Mutations in a minibinder against a bacterial DNA methyltransferase N-terminal domain-containing protein

The target was a bacterial N6 adenine-specific DNA methyltransferase N-terminal domain-containing protein, possibly a single domain of it.

Target sequence: MYVRGKYRDVILPMFVLRRLDCLLEETKEQVKEEVAFQMEEFGLPDQDTDALREASGYVFYNIADVSLKDLTGNPSQLENNFKHYLDSFSDNVKEIIEKFDLYSGLEF

Starting binder sequence: SPLEELKILAEVFREYAKKYPDNKEALDVLIQIFIAEAKKFYREEGVDPKVAKEIFIKESGISSKQLKEFERMWNEFFGEDFNQ

Modelled complex:
């Protein structure tokens, strides 16, 4: 059971994730096109991270097909889909997520 | 509101810096998220960039020593757009 008194460790990072999702929405189609190109060229979605950053327009990106706001549409798979969404961030964001302990805070 | 959201982002920086003061890469990313949101609120809502900058300085707990680096990043990302 996750303790509710961890406002700084859970609620604030979730706010950051929502802002990241909103920022990345602006260029998500460009990132999807780059992911599709890398899948065709390399058989993997994320072999050229510089190209992914250029496609997103930021030093960070997310290669998931869906946005954070779309995850609530499948509540039976919410935990798995959310973990996949978090794993789909660039490494620099995943480090922030790891330090906020978001993976353990999501135990359903 | 845009101003409250910017305050929360500054608070995230403050809390992260308390726990992980040596993780400069992560702290720099949090700064870049703040700057990106401030630009978005300026473009979309007309939020004055100077007000957004003051929010970060007041709410983030950033030291006077680190402030020069924040302002360099701010001017680098904002100055070109702001001067248009």
């Amino acid at each position: 059971m996750y303790v509710r008194g961890k406002y700084r460790d859970v609620i604030l990072p979730m706010f950051v994730l929502r802002r990241l999702d909103c920022l990345l929405e602006e260029t998500k189609e460009q990132v999807k096109e780059e992911v599709a190109f890398q899948m065709e060229e390399f058989g993997l979605p994320d072999q050229d991270t510089d190209a992914l950053r250029e496609a997103s327009g930021y030093v960070f990106y997310n290669i998931a097909d869906v946005s954070l706001k779309d995850l609530t549409g499948n509540p039976s798979q919410l935990e798995n889909n959310f973990k996949h969404y978090l794993d789909s961030f660039s490494d620099n964001v995943k480090e922030i997520i790891e330090k906020f302990d978001l993976y353990s805070g999501l135990e359903f | 509101s845009p101003l409250e959201e910017l305050k929360i982002l500054a608070e995230v920086f403050r809390e992260y810096a308390k726990k992980y003061p040596d993780n400069k890469e992560a702290l720099d990313v949090l700064i870049q998220i703040f700057i990106a949101e401030a630009k978005k609120f300026y473009r979309e809502e007309g939020v004055d960039p100077k007000v957004a900058k003051e929010i970060f300085i007041k709410e983030s707990g950033i030291s006077s020593k680190q402030l020069k680096e924040f302002e360099r990043m701010w001017n680098e990302f904002f100055g070109e757009d702001f001067n248009q």

All structures and binding effects described here were predicted by computation, and none was measured.

The first variant changed the binder's Leu9 to Val, Val29 to Ile and Glu37 to Met. On the target, Leu9 had touched Phe15, Val29 had touched Asn92 and Ile96, and Glu37 had lain against Leu23 while forming a salt bridge with Arg19. The variant came out far behind the starting binder in the prediction. No reliable binding pose emerged, so the cause could not be traced, and the start remained the working design.

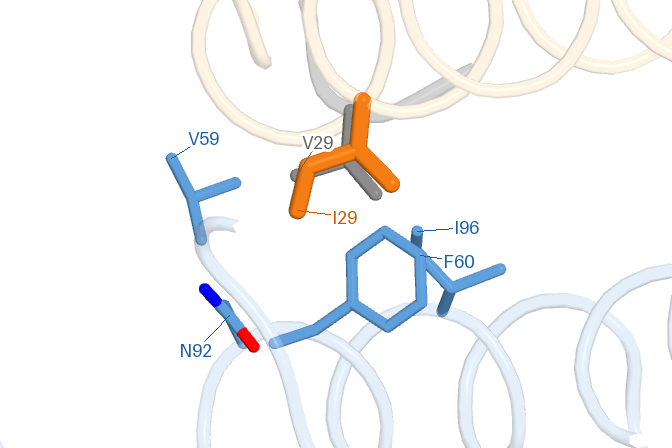
Binder Val29 to Ile near target Val59, Phe60, Asn92 and Ile96, with the old side chain gray, the new one orange and target residues blue. Dashes in these pictures mark polar contacts in a single prediction; the description keeps to bonds found in a majority of the models.

Next came Glu15 to Ala and Glu44 to Asn. Glu15 had formed a salt bridge with the target's Arg8, whereas Glu44 had sat near the like-charged target Glu26. The prediction put this pair behind. Ala15 hardly reached Arg8 and Asn44 made no lasting contact, so losing the salt bridge may have outweighed any relief from repulsion.

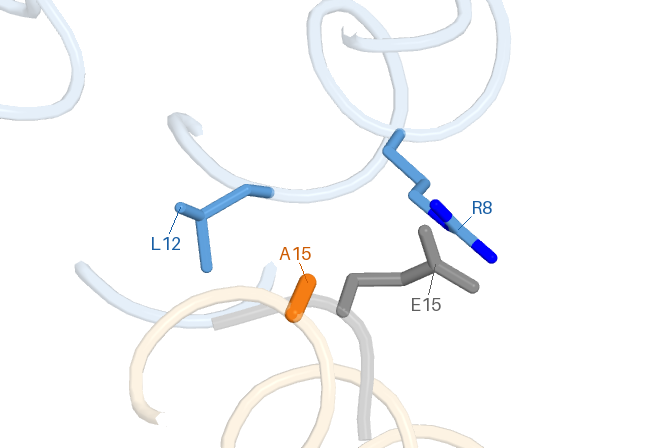
Binder Glu15 to Ala near target Arg8 and Leu12.

Glu37 to Thr, in helix 2, replaced the residue that had met the target's Arg19 and Leu23. It came out ahead in the prediction and entered the working design. Thr37 only grazed those residues, but binder Phe41 now packed against Arg19, and binder Glu5 gained a salt bridge to target Arg18. The shorter side chain probably made room for its neighbors to fit better.

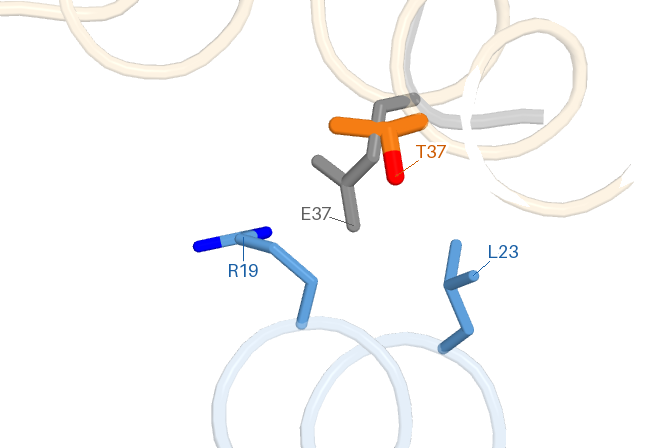
Binder Glu37 to Thr near target Arg19 and Leu23.

Asn23 to Ser was paired with Phe77 to Arg. Asn23, in a loop, had hydrogen-bonded to the target's Glu95, and Phe77, in helix 4, had brushed target Tyr58. Predicted binding moved ahead, and both mutations were kept. Ser23 preserved the hydrogen bond, while Arg77 packed against Tyr58. Arginine suits the face of an aromatic ring, although neither mutation was tested alone.

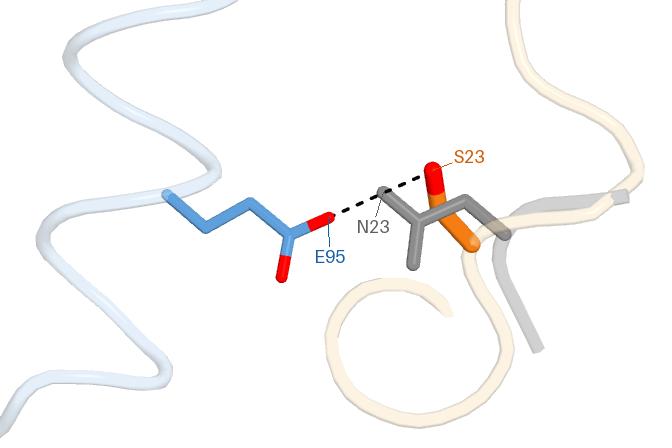
Binder Asn23 to Ser near target Glu95.

Another variant combined Glu5 to Leu, Val12 to Ile and Thr37 to Ser. Glu5 had touched the target's Phe15 and paired with its Arg18 and Arg19, Val12 had nestled among its Leu12, Val16 and Phe100, and Thr37 had made only glancing contacts. This variant fell far behind in the prediction. The modelled pose was too uncertain to read, but removing the charge of Glu5 was a plausible cause.

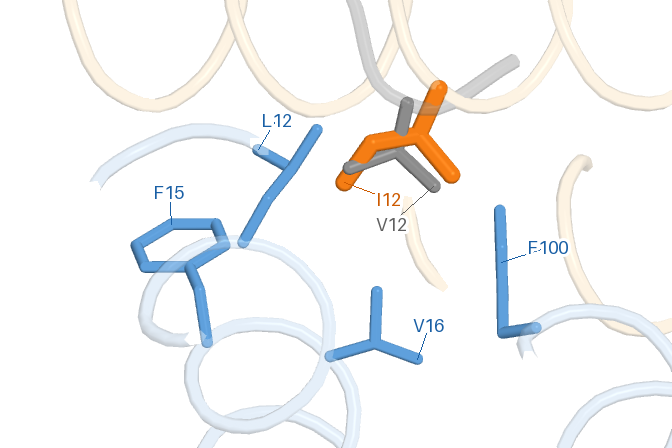
Binder Val12 to Ile near target Leu12, Phe15, Val16 and Phe100.

Ile8 to Val and Gln32 to Ile altered residues resting on the target's Phe15 and Val59, respectively. The prediction was about level, and the working design stood. Both replacements kept their partners, suggesting some tolerance for different nonpolar shapes, although binder Ser23 and Arg77 lost their contacts.

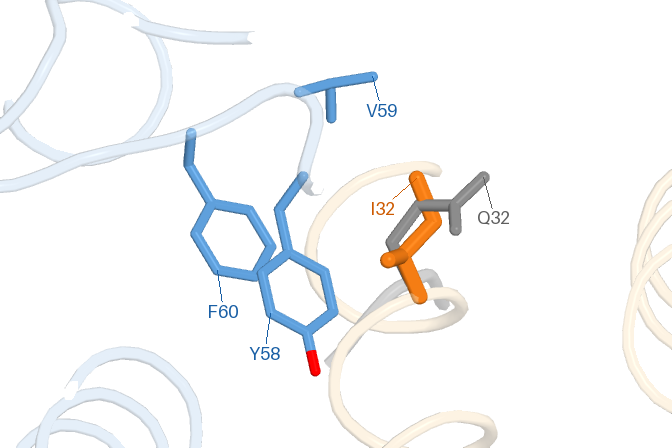
Binder Gln32 to Ile near target Tyr58, Val59 and Phe60.

Ala26 to Gly, Ala36 to Gly and Arg77 to Lys were tried together. On the target, Ala26 had touched Ile96, Ala36 had touched Leu23 and Tyr58, and Arg77 had also met Tyr58. The variant came out roughly even in the prediction and was not adopted. The glycines made little contact, but Lys77 stayed on Tyr58 and hydrogen-bonded to the backbone of target Gly57. Binder Val29 also reached target Phe60 and Val93, so gains may have balanced losses.

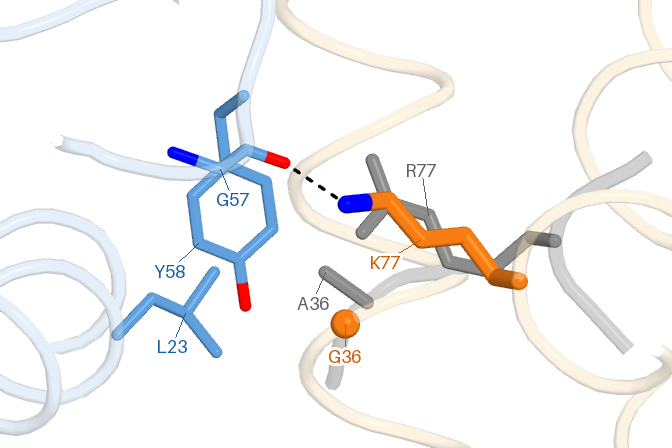
Binder Arg77 to Lys and Ala36 to Gly near target Leu23, Gly57 and Tyr58.

The next mutations were Tyr16 to Phe, Glu25 to Asp and Thr37 to Ser. Tyr16 had lain against the target's Ile96, Lys99 and Phe100, Glu25 against its Asn92, and Thr37 loosely beside its Arg19 and Leu23. Predicted binding was essentially unchanged, and the mutations were set aside. Phe16 kept the same partners, implying that the ring mattered more than the hydroxyl. Asp25 scarcely touched the target, while Ser37 hydrogen-bonded to Arg19 and appeared tolerable here.

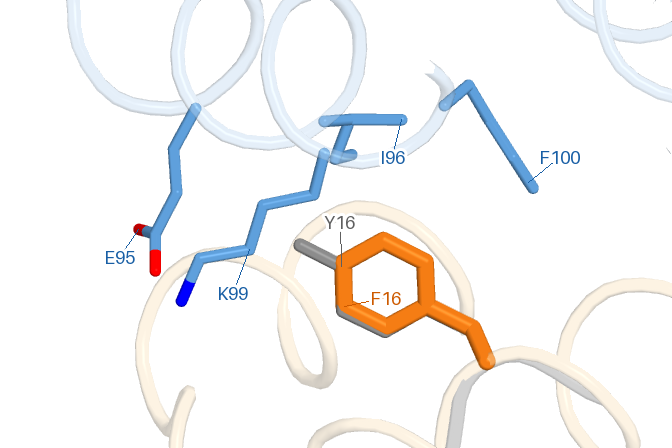
Binder Tyr16 to Phe near target Glu95, Ile96, Lys99 and Phe100.

Glu5 to Arg was combined with Glu11 to Asp and Glu25 to Ser. Glu5 had paired with the target's Arg18 and Arg19, Glu11 had hydrogen-bonded to its Tyr7, and Glu25 had touched its Asn92. In the prediction, this set came out behind. Arg5 still packed on target Phe15 but formed no salt bridge, and the two shorter residues barely reached the target. Placing a positive charge beside two arginines probably contributed.

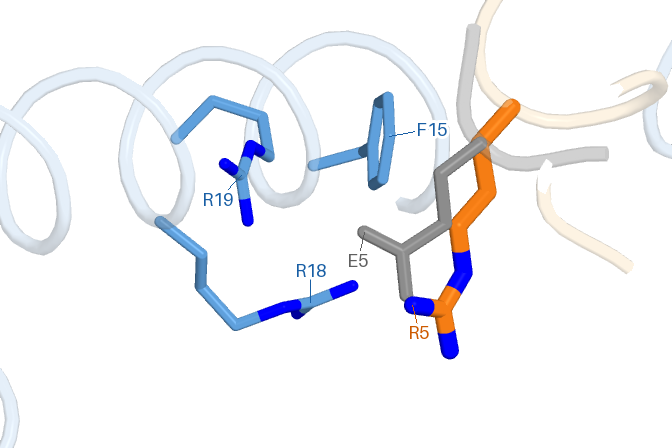
Binder Glu5 to Arg near target Phe15, Arg18 and Arg19.

Thr37 to Leu, on its own, replaced the light contact with the target's Arg19 and Leu23. It landed far behind in the prediction. Leu37 packed against Arg19, but binder Leu9 and Phe41 both lost contact with that arginine. The larger side chain seemed to crowd out more useful packing, consistent with the earlier benefit of shortening Glu37.

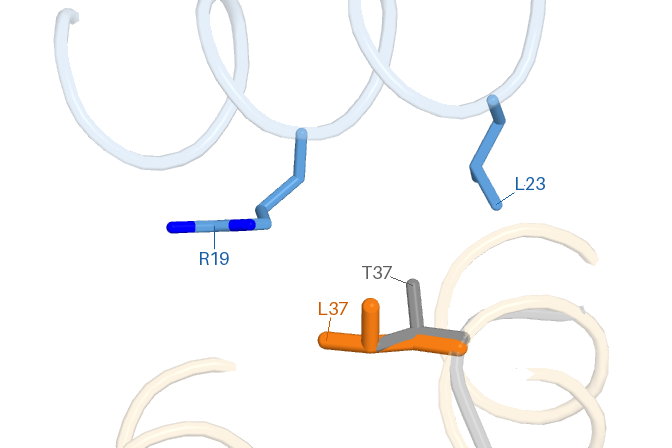
Binder Thr37 to Leu near target Arg19 and Leu23.

Ala36 to Gly was then tested alone, removing the methyl group that had touched the target's Leu23 and Tyr58. The prediction showed no clear difference, and Ala36 stayed. Gly36 made only faint contact, but binder Ile33 reached Leu23 and binder Val29 reached target Phe60, perhaps in compensation.

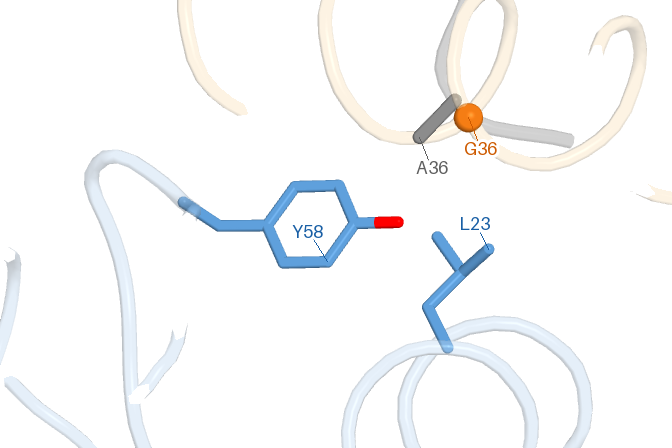
Binder Ala36 to Gly near target Leu23 and Tyr58.

A further variant carried Glu5 to Phe and Lys19 to Asn. Glu5 had met the target's Phe15, Arg18 and Arg19, whereas Lys19 had no stable partner. The result was far behind in the prediction, with no dependable pose. Every variant lacking Glu5 had now fared worse, which pointed to its negative charge, though other mutations always accompanied the change.

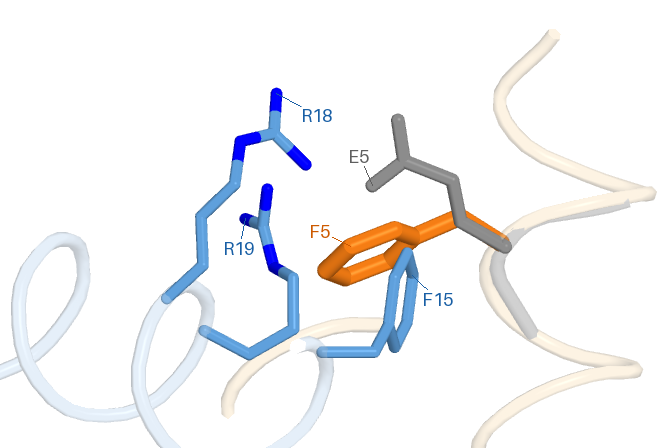
Binder Glu5 to Phe near target Phe15, Arg18 and Arg19, with the variant laid onto the earlier design's pose.

Glu15 to Asp and Ile33 to Thr changed the salt-bridge partner of the target's Arg8 and a residue packed against its Leu20 and Phe60. The pair drew about level in the prediction and was not retained. Asp15 kept the salt bridge, unlike the earlier alanine, suggesting that charge mattered more than length. Thr33 remained on Leu20 and exchanged Phe60 for target Leu23.

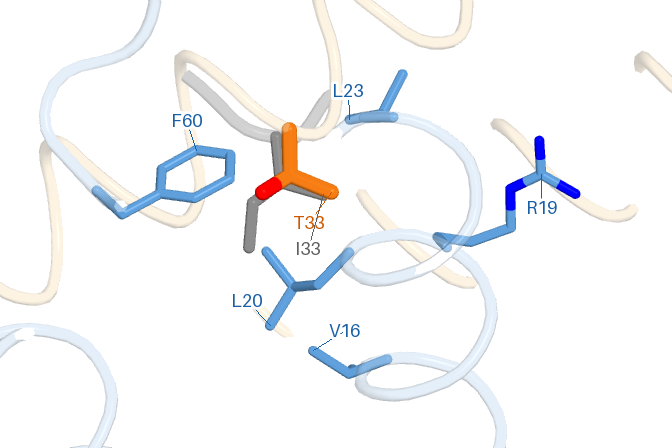
Binder Ile33 to Thr near target Val16, Arg19, Leu20, Leu23 and Phe60.

Leu9 to Trp was tried with Ser23 to Asp. Leu9 had packed on the target's Phe15 and Arg19, and Ser23 had hydrogen-bonded to its Glu95. The prediction placed the variant far behind. Trp9 shifted from Phe15 to target Val16, binder Glu11 lost target Tyr7, and Asp23 brought a negative charge beside Glu95. Displacement of helix 1, repulsion or both could have been responsible.

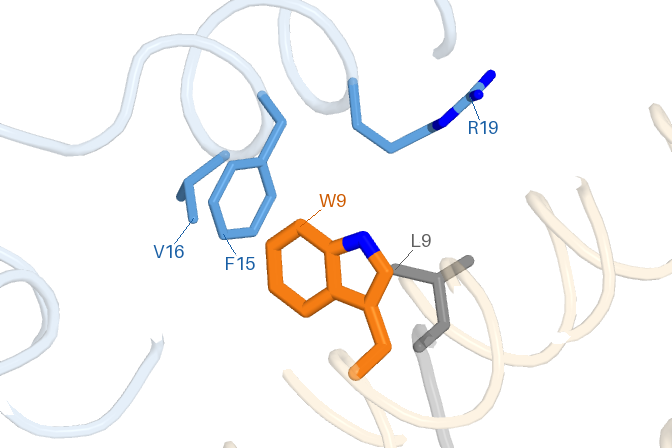
Binder Leu9 to Trp near target Phe15, Val16 and Arg19.

Ile8 to Met, Ile33 to Leu and Gln66 to Asp followed. Ile8 had touched the target's Phe15, Ile33 had touched its Leu20 and Phe60, and Gln66 had made no consistent contact. This variant came out ahead in the prediction and became the working design. Met8 reached target Leu12 as well as Phe15, Leu33 packed on target Arg19 and Leu20, and Asp66 still had no partner. A better nonpolar fit was a likely reason, but the individual contributions were not separated.

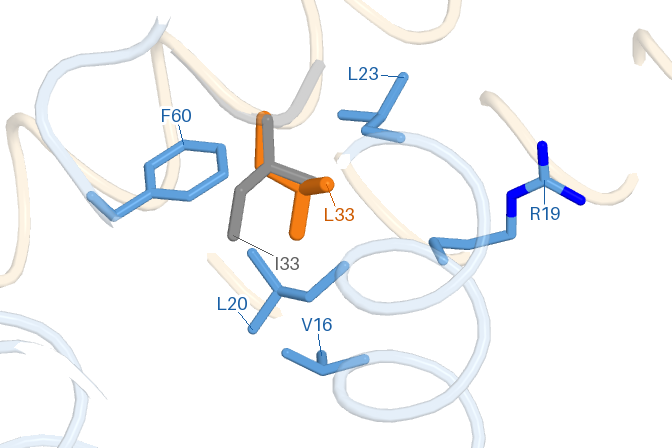
Binder Ile33 to Leu near target Val16, Arg19, Leu20, Leu23 and Phe60.

Glu4 to Ala, Val12 to Ile and Leu30 to Phe were then combined. Glu4 had no regular partner, Val12 had touched the target's Leu12, Val16 and Phe100, and Leu30 had touched its Ile96. The variant was neither ahead nor behind in the prediction and was not kept. Ala4 stayed clear of the target, Ile12 traded Phe100 for target Phe15, and Phe30 added Val16. Binder Leu9 and Glu11 each lost an interaction, so the extra bulk apparently redistributed contacts without net benefit.

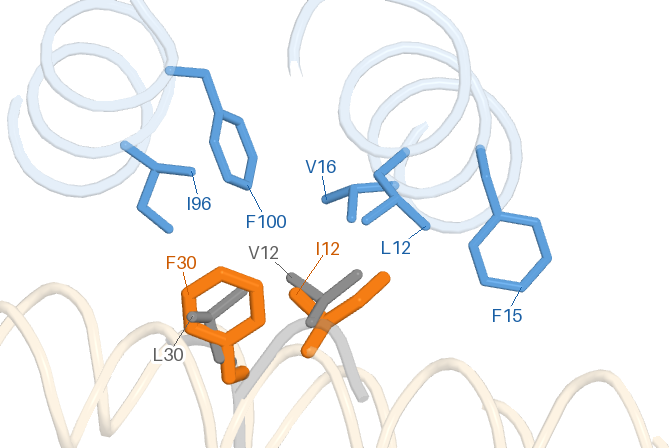
Binder Val12 to Ile and Leu30 to Phe near target Leu12, Phe15, Val16, Ile96 and Phe100.

The best design overall carried Ile8 to Met, Asn23 to Ser, Ile33 to Leu, Glu37 to Thr, Gln66 to Asp and Phe77 to Arg. It came out far ahead of the start in the prediction, with a confidently modelled interface.

Final binder sequence: SPLEELKMLAEVFREYAKKYPDSKEALDVLIQLFIATAKKFYREEGVDPKVAKEIFIKESGISSKDLKEFERMWNERFGEDFNQ

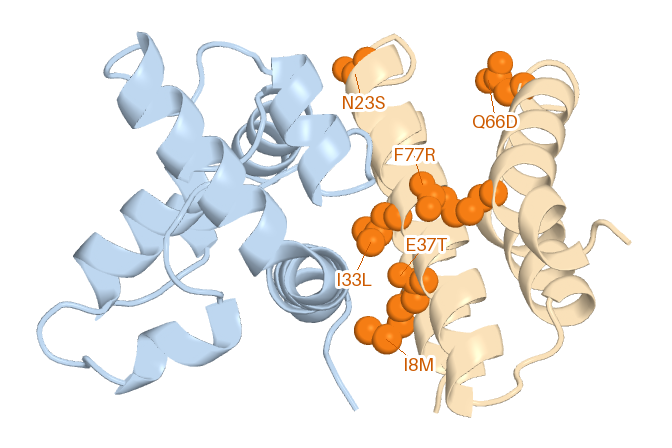
The final complex, with the target pale blue, the binder pale orange and side chains differing from the start as orange spheres.

Overall, the predictions favored nonpolar packing from the binder's first two helices. Binder Met8, Leu9 and Val12 covered the target's Leu12, Phe15 and Val16, while an aromatic ring at binder position 16, with Val29 and Leu30, met the target surface around Ile96. Binder Leu33 lay against target Leu20. Around these contacts, the predictions favored acidic residues at binder positions 5 and 15 facing the target's arginines, a neutral hydrogen-bond donor at 23 facing its Glu95, and arginine or lysine at 77 against its Tyr58. The clearest preference, supported by single mutations, was for a small polar residue such as threonine at binder position 37, where leucine was strongly disfavored. Removing the acid at 5 or 15, adding one at 23, or placing tryptophan at 9 also appeared best avoided, although those mutations were tested only in combination with others.